Client: The target is a TIGR04540 family protein from Clostridium: MRAKYKNPKDLGISLKDLVDLYQDNLMEFDHLEEKVTKIVEASKEIFYKNGKIATKIADILEPERIEIINGILAEK

The starting minibinder is: PSAAVRGARLALNNARNFVEENEDESELDELERLIRRLERALEQQSPEFREITMQLQRALRTARRVLRDRRRRAQ

Predicted structure:
Amino acid sequence: MRAKYKNPKDLGISLKDLVDLYQDNLMEFDHLEEKVTKIVEASKEIFYKNGKIATKIADILEPERIEIINGILAEK
Amino acid sequence: PSAAVRGARLALNNARNFVEENEDESELDELERLIRRLERALEQQSPEFREITMQLQRALRTARRVLRDRRRRAQ
């Protein structure tokens, strides 16, 4: 996984894959928390648009994965 | 709280929201049962909460898929 992403598609796919690993019990929750937090912080400018998850990223993640990611980010 | 407990609480929150948003759907009994089981396991600090979390997550993914497919067929 990259620490920083240049385009929204690559960022969205990377986050999707992380959430899928967690939901398939191939990654522990603390690992998911750490990776999601670091990736979003490093790439804030492409993850967020107008205070919301960028549309291109939201489309890739779909609502189910967004709920998990938002739950992690809200704990900060 | 431990990371495992934080994960369980997130799964509970997401499952509760799904049930609340889909009150008119039949076939939510398993989700509601698993929600109650996980709530009790967390309250009692039962080590079973990890397995119940996995069961709840699987049930939630299945329910979302079933509902999505049903809605696609309906219109």

Consultant: Every structure and binding outcome here is predicted, not measured.

Client: What does A3N do to the binder?

Consultant: Computed binding goes down sharply. A3, in helix 1, rests against the target's D30, and with asparagine there the binder cannot be placed reliably. The larger, polar amide may fit this spot poorly.

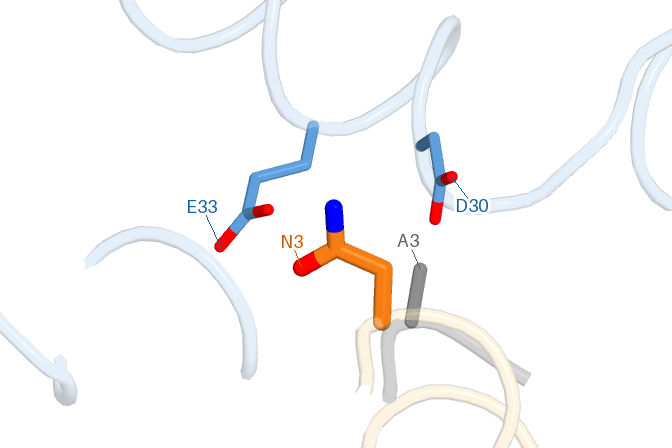
A3N near target D30 and E33, with the old side chain gray, the new one orange and target residues blue. These views use one predicted model apiece and draw its polar contacts as dashes; some don't hold up in repeat predictions, and the text doesn't count them.

Client: And N14M, further along helix 1?

Consultant: It is predicted to strengthen binding greatly. Asparagine touches the target's E67, while methionine also reaches I68, probably giving that hydrophobic side chain a better partner. This variant becomes the working design.

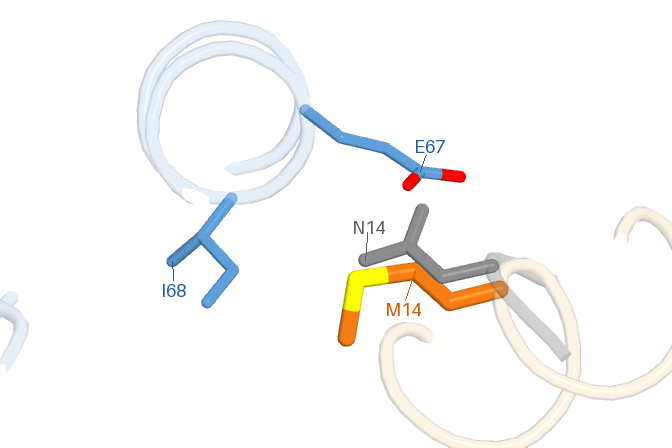
N14M beside target E67 and I68.

Client: What about R64E, in helix 3?

Consultant: Predicted affinity decreases steeply. The binder's R64 lies against target E64 and forms a salt bridge with target E67. Glutamate leaves no dependable complex, plausibly because those two acids repel it.

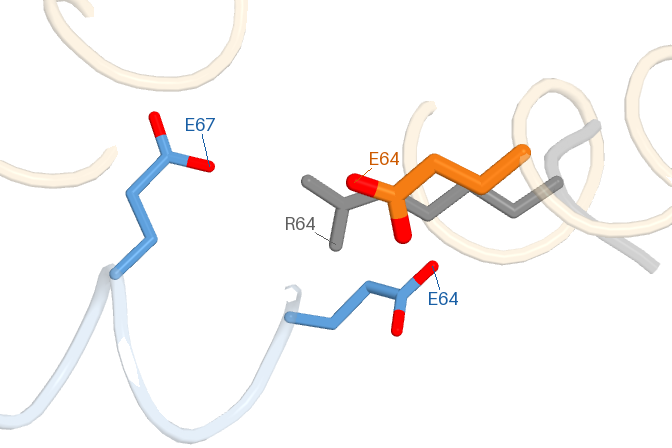
Binder edit R64E with the target's E64 and E67.

Client: How does A3F+R6Y+R61S fare?

Consultant: It is predicted to be very damaging. In the working design, A3 meets target D30, R6 touches target F29 and pairs with E33, and R61 hydrogen-bonds to the backbone of target Q23. The variant has no trustworthy placement, and the blame cannot be divided among its edits.

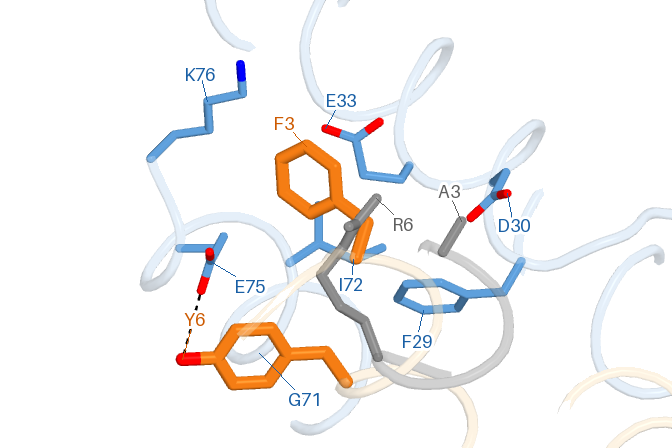
A3F and R6Y amid target residues including F29, D30 and E33.

Client: And M54I?

Consultant: Computed binding is essentially unchanged, so M54 stays. Either side chain at this helix 3 position leans on the target's N25, suggesting that the contact does not depend on methionine's shape.

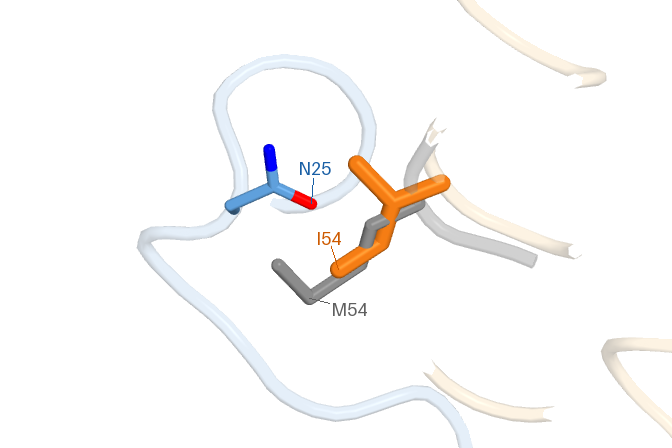
M54I next to target N25.

Client: What happens with A3E+R6K+L10Y?

Consultant: Computed binding goes down a long way, and the docking becomes uncertain. Glutamate would sit by the acidic target D30, lysine may not reproduce arginine's bridge to target E33, and tyrosine may crowd leucine's place against target F29 and I68. Any of these could contribute.

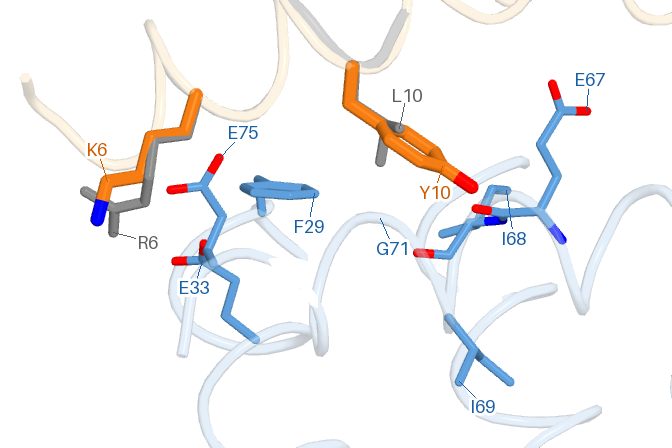
L10Y and R6K laid onto the earlier design's pose, near target F29, E33 and I68.

Client: How about A3P+M14I+R40E?

Consultant: The set is predicted to be harmless, but brings no gain and is not kept. Proline preserves the contact with target D30, isoleucine those with target E67 and I68, and the binder's L10 picks up target G71. Position 40, in helix 2, has no lasting target contact either way.

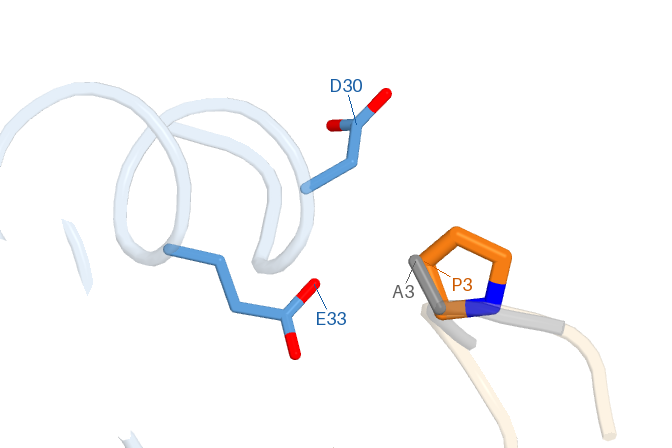
A3P beside target D30 and E33.

Client: What comes of G7A+M54I+Q57M?

Consultant: Predicted affinity increases, and this becomes the working design. G7 only grazes the target's Y22 and F29, whereas alanine sets its methyl against F29. In helix 3, I54 just brushes target N25, and M57 trades glutamine's hydrogen bond to Y22 for faint contact with target Q23 and I68. The binder's R61 also gains a salt bridge to target D24. The added packing and charge pairing may explain the gain, but no single edit can be credited.

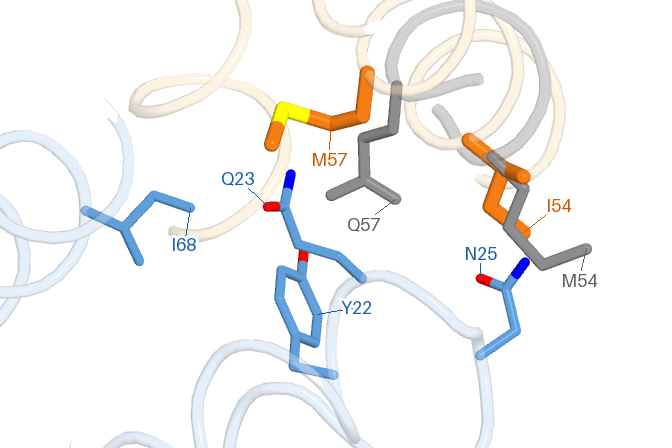
Q57M and M54I with target Y22, Q23, N25 and I68.

Client: And R6L+A7S+N17S?

Consultant: That is predicted to weaken binding severely, with no reliable bound arrangement. R6 now bridges to target E33 and touches E75, and leucine cannot supply its charge. Serine puts a hydroxyl where A7 meets the ring of target F29, while N17 has only a glancing contact with target E67 to lose. The effects are not separable.

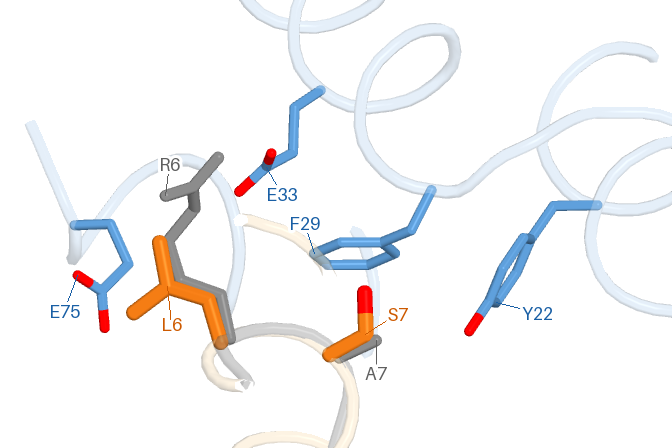
A7S and R6L overlaid on the earlier design's pose, with target Y22, F29, E33 and E75.

Client: What does A7R+L10M+R58S give?

Consultant: A large decrease in predicted affinity, with the binder's position left unresolved. A7 and L10 both press on target F29, and R58 hardly reaches target N25. Disturbed packing around F29 is a reasonable guess, since arginine is far bulkier than alanine.

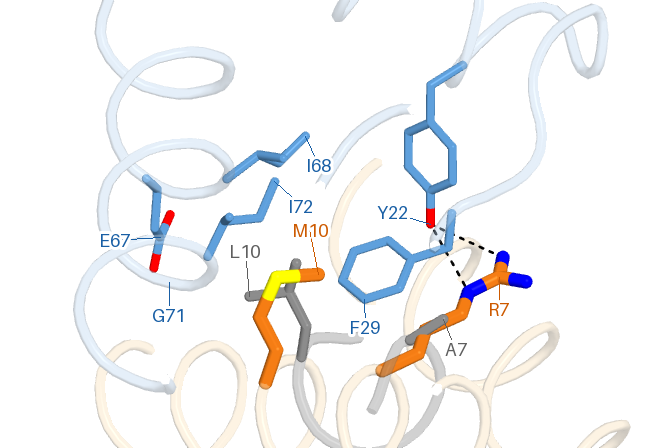
L10M and A7R near target Y22, F29 and I68.

Client: And M14Q+R61H+R64Y?

Consultant: It is predicted to be tolerated, about level with the working design, which stays. Q14 loses target I68 but hydrogen-bonds to the backbone of target E64. H61 swaps target Q23 and D24 for a hydrogen bond to that same glutamate. Y64 gives up the bridge to target E67 and lies against target P63 and E64, while the binder's N17 gains a hydrogen bond to E67. The new contacts apparently offset the lost ones.

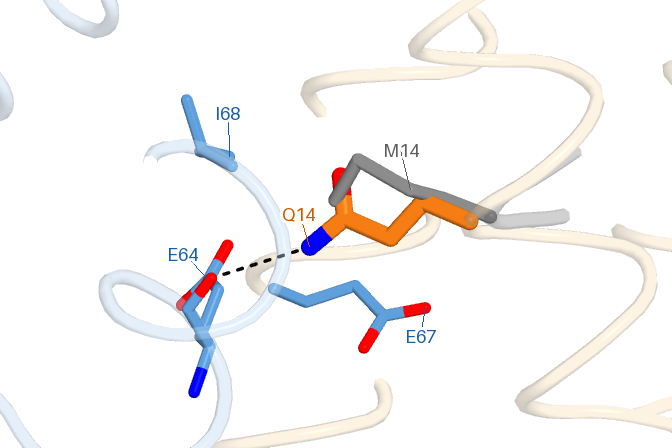
M14Q with target E64, E67 and I68.

Client: How does I54W+R58Q+R61Y do?

Consultant: Computed binding goes down heavily. W54 sits more fully against target N25 than isoleucine does, and position 58 shifts from skimming N25 to skimming target Q23. Y61 makes no steady contact, so losing arginine's hydrogen bond to Q23 and bridge to target D24 is a plausible cause, though not an isolated one.

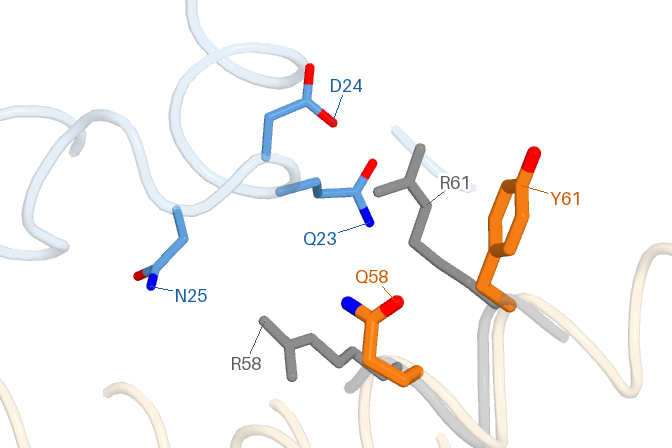
R61Y and R58Q by target Q23, D24 and N25.

Client: What about A3E+A7H+R61Q?

Consultant: It is predicted to be harmful. E3 touches target F29 as well as D30, H7 keeps F29 and adds a hydrogen bond to target Y22, and Q61 hydrogen-bonds to target Q23 but loses the D24 bridge. Other contacts appear too, including a bridge from binder R9 to target E75. Perhaps the lost bridge and an acid beside D30 outweigh these gains.

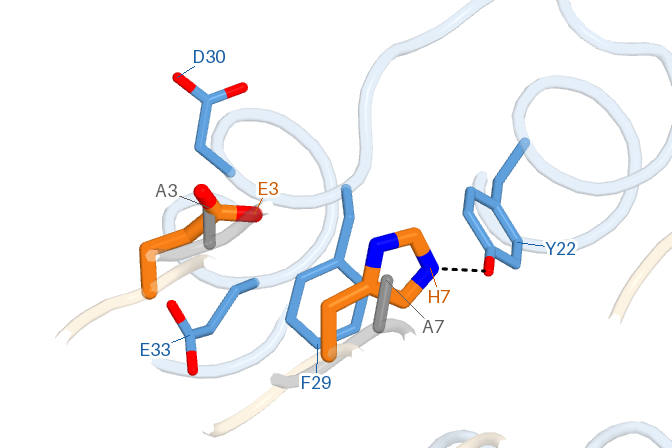
A3E and A7H among target Y22, F29, D30 and E33.

Client: And L10H alone?

Consultant: It is predicted to weaken binding greatly. Histidine retains leucine's contacts with target F29 and I68, adds G71 and hydrogen-bonds to the I68 backbone, so the contacts do not explain the loss. Burying a polar ring in a hydrophobic patch may be costly.

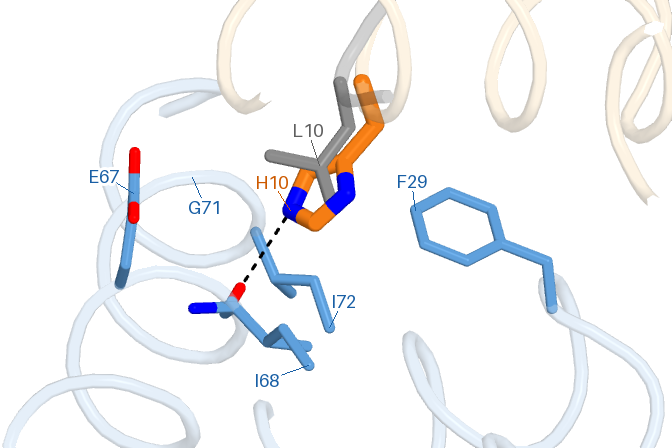
L10H near target F29, I68 and G71.

Client: What does A3G do?

Consultant: Predicted affinity decreases. Alanine's contact with target D30 fades to a light touch on D30 and F29, although the binder's R6 gains a bridge to D30. The missing methyl, or glycine's weaker preference for helices, could be responsible.

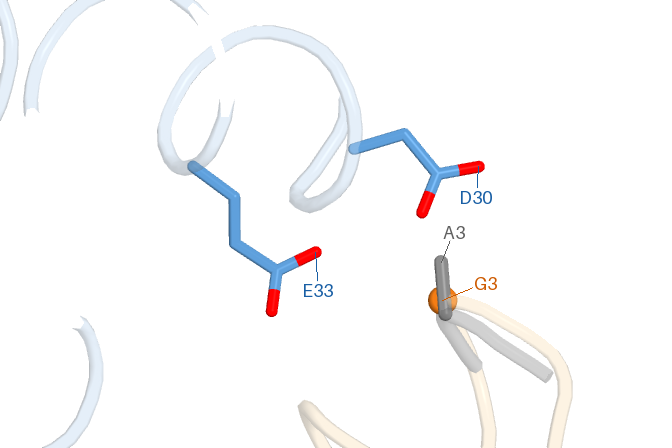
A3G next to target D30 and E33.

Client: And M14K?

Consultant: The edit is predicted to be highly damaging. Methionine lies across target E67 and I68, and with lysine no convincing complex emerges. Despite the nearby acids, a charge seems ill suited to covering I68.

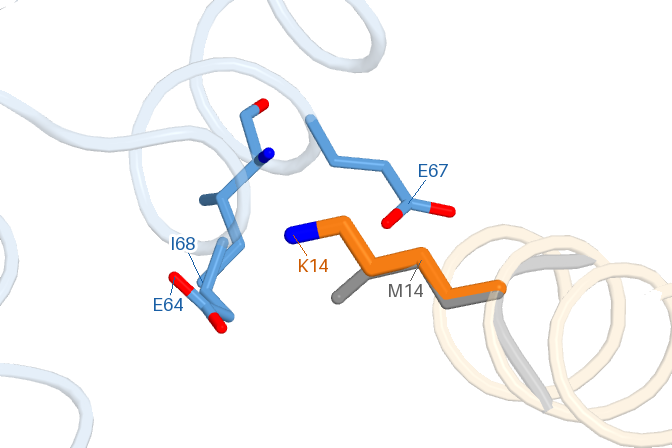
M14K placed on the earlier design's pose, with target E64, E67 and I68.

Client: How about R68N, in helix 3?

Consultant: Computed binding goes down. The binder's R68 only brushes target E64, and asparagine has no persistent contact. So faint a contact explains little, but longer-range attraction to the acidic surface may matter.

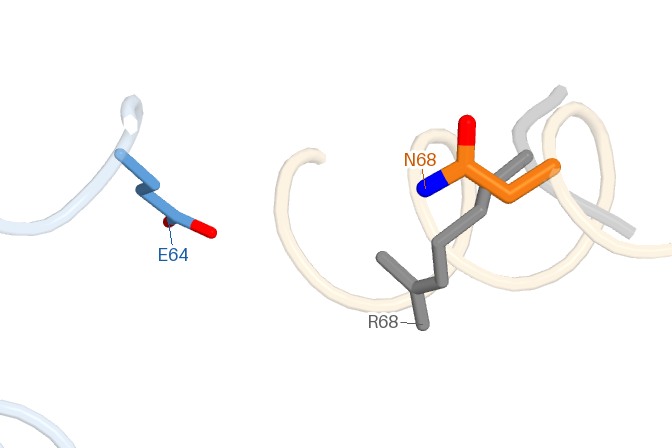
R68N near target E64.

Client: Which design is best overall?

Consultant: The one carrying G7A+N14M+M54I+Q57M, with predicted binding far stronger than at the start: PSAAVRAARLALNMARNFVEENEDESELDELERLIRRLERALEQQSPEFREITIQLMRALRTARRVLRDRRRRAQ

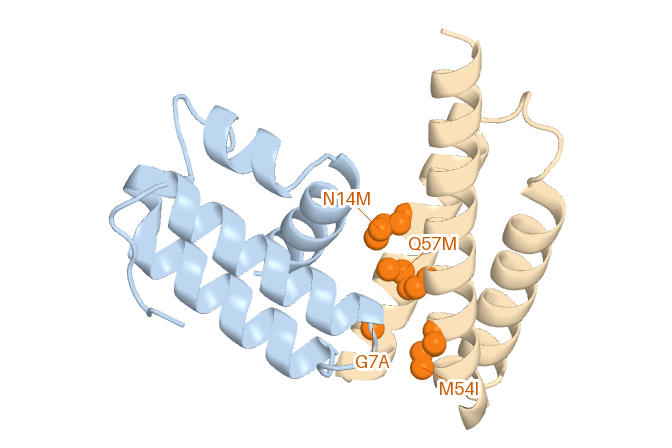
The final complex, with the target pale blue, the binder pale orange and side chains that differ from the start as orange spheres.

Client: So what does this target want from a binder?

Consultant: The predictions favor nonpolar side chains on helix 1 against the target's F29 and I68: alanine at 7, leucine at 10 and methionine at 14. That methionine is the clearest single gain, though isoleucine and glutamine are each tolerated there alongside other edits. Binder position 3 suits a compact residue against target D30, either alanine or, in one combination, proline.

Around that core, they favor arginines facing the target's acids: R6 toward E33, R61 toward D24 and the Q23 backbone, R64 toward E67, and R68 near E64. Histidine at 61 and tyrosine at 64 can serve in a combination that forms replacement contacts. On the binder, the predictions argue against asparagine or glycine at 3, histidine at 10, lysine at 14, glutamate at 64 and asparagine at 68.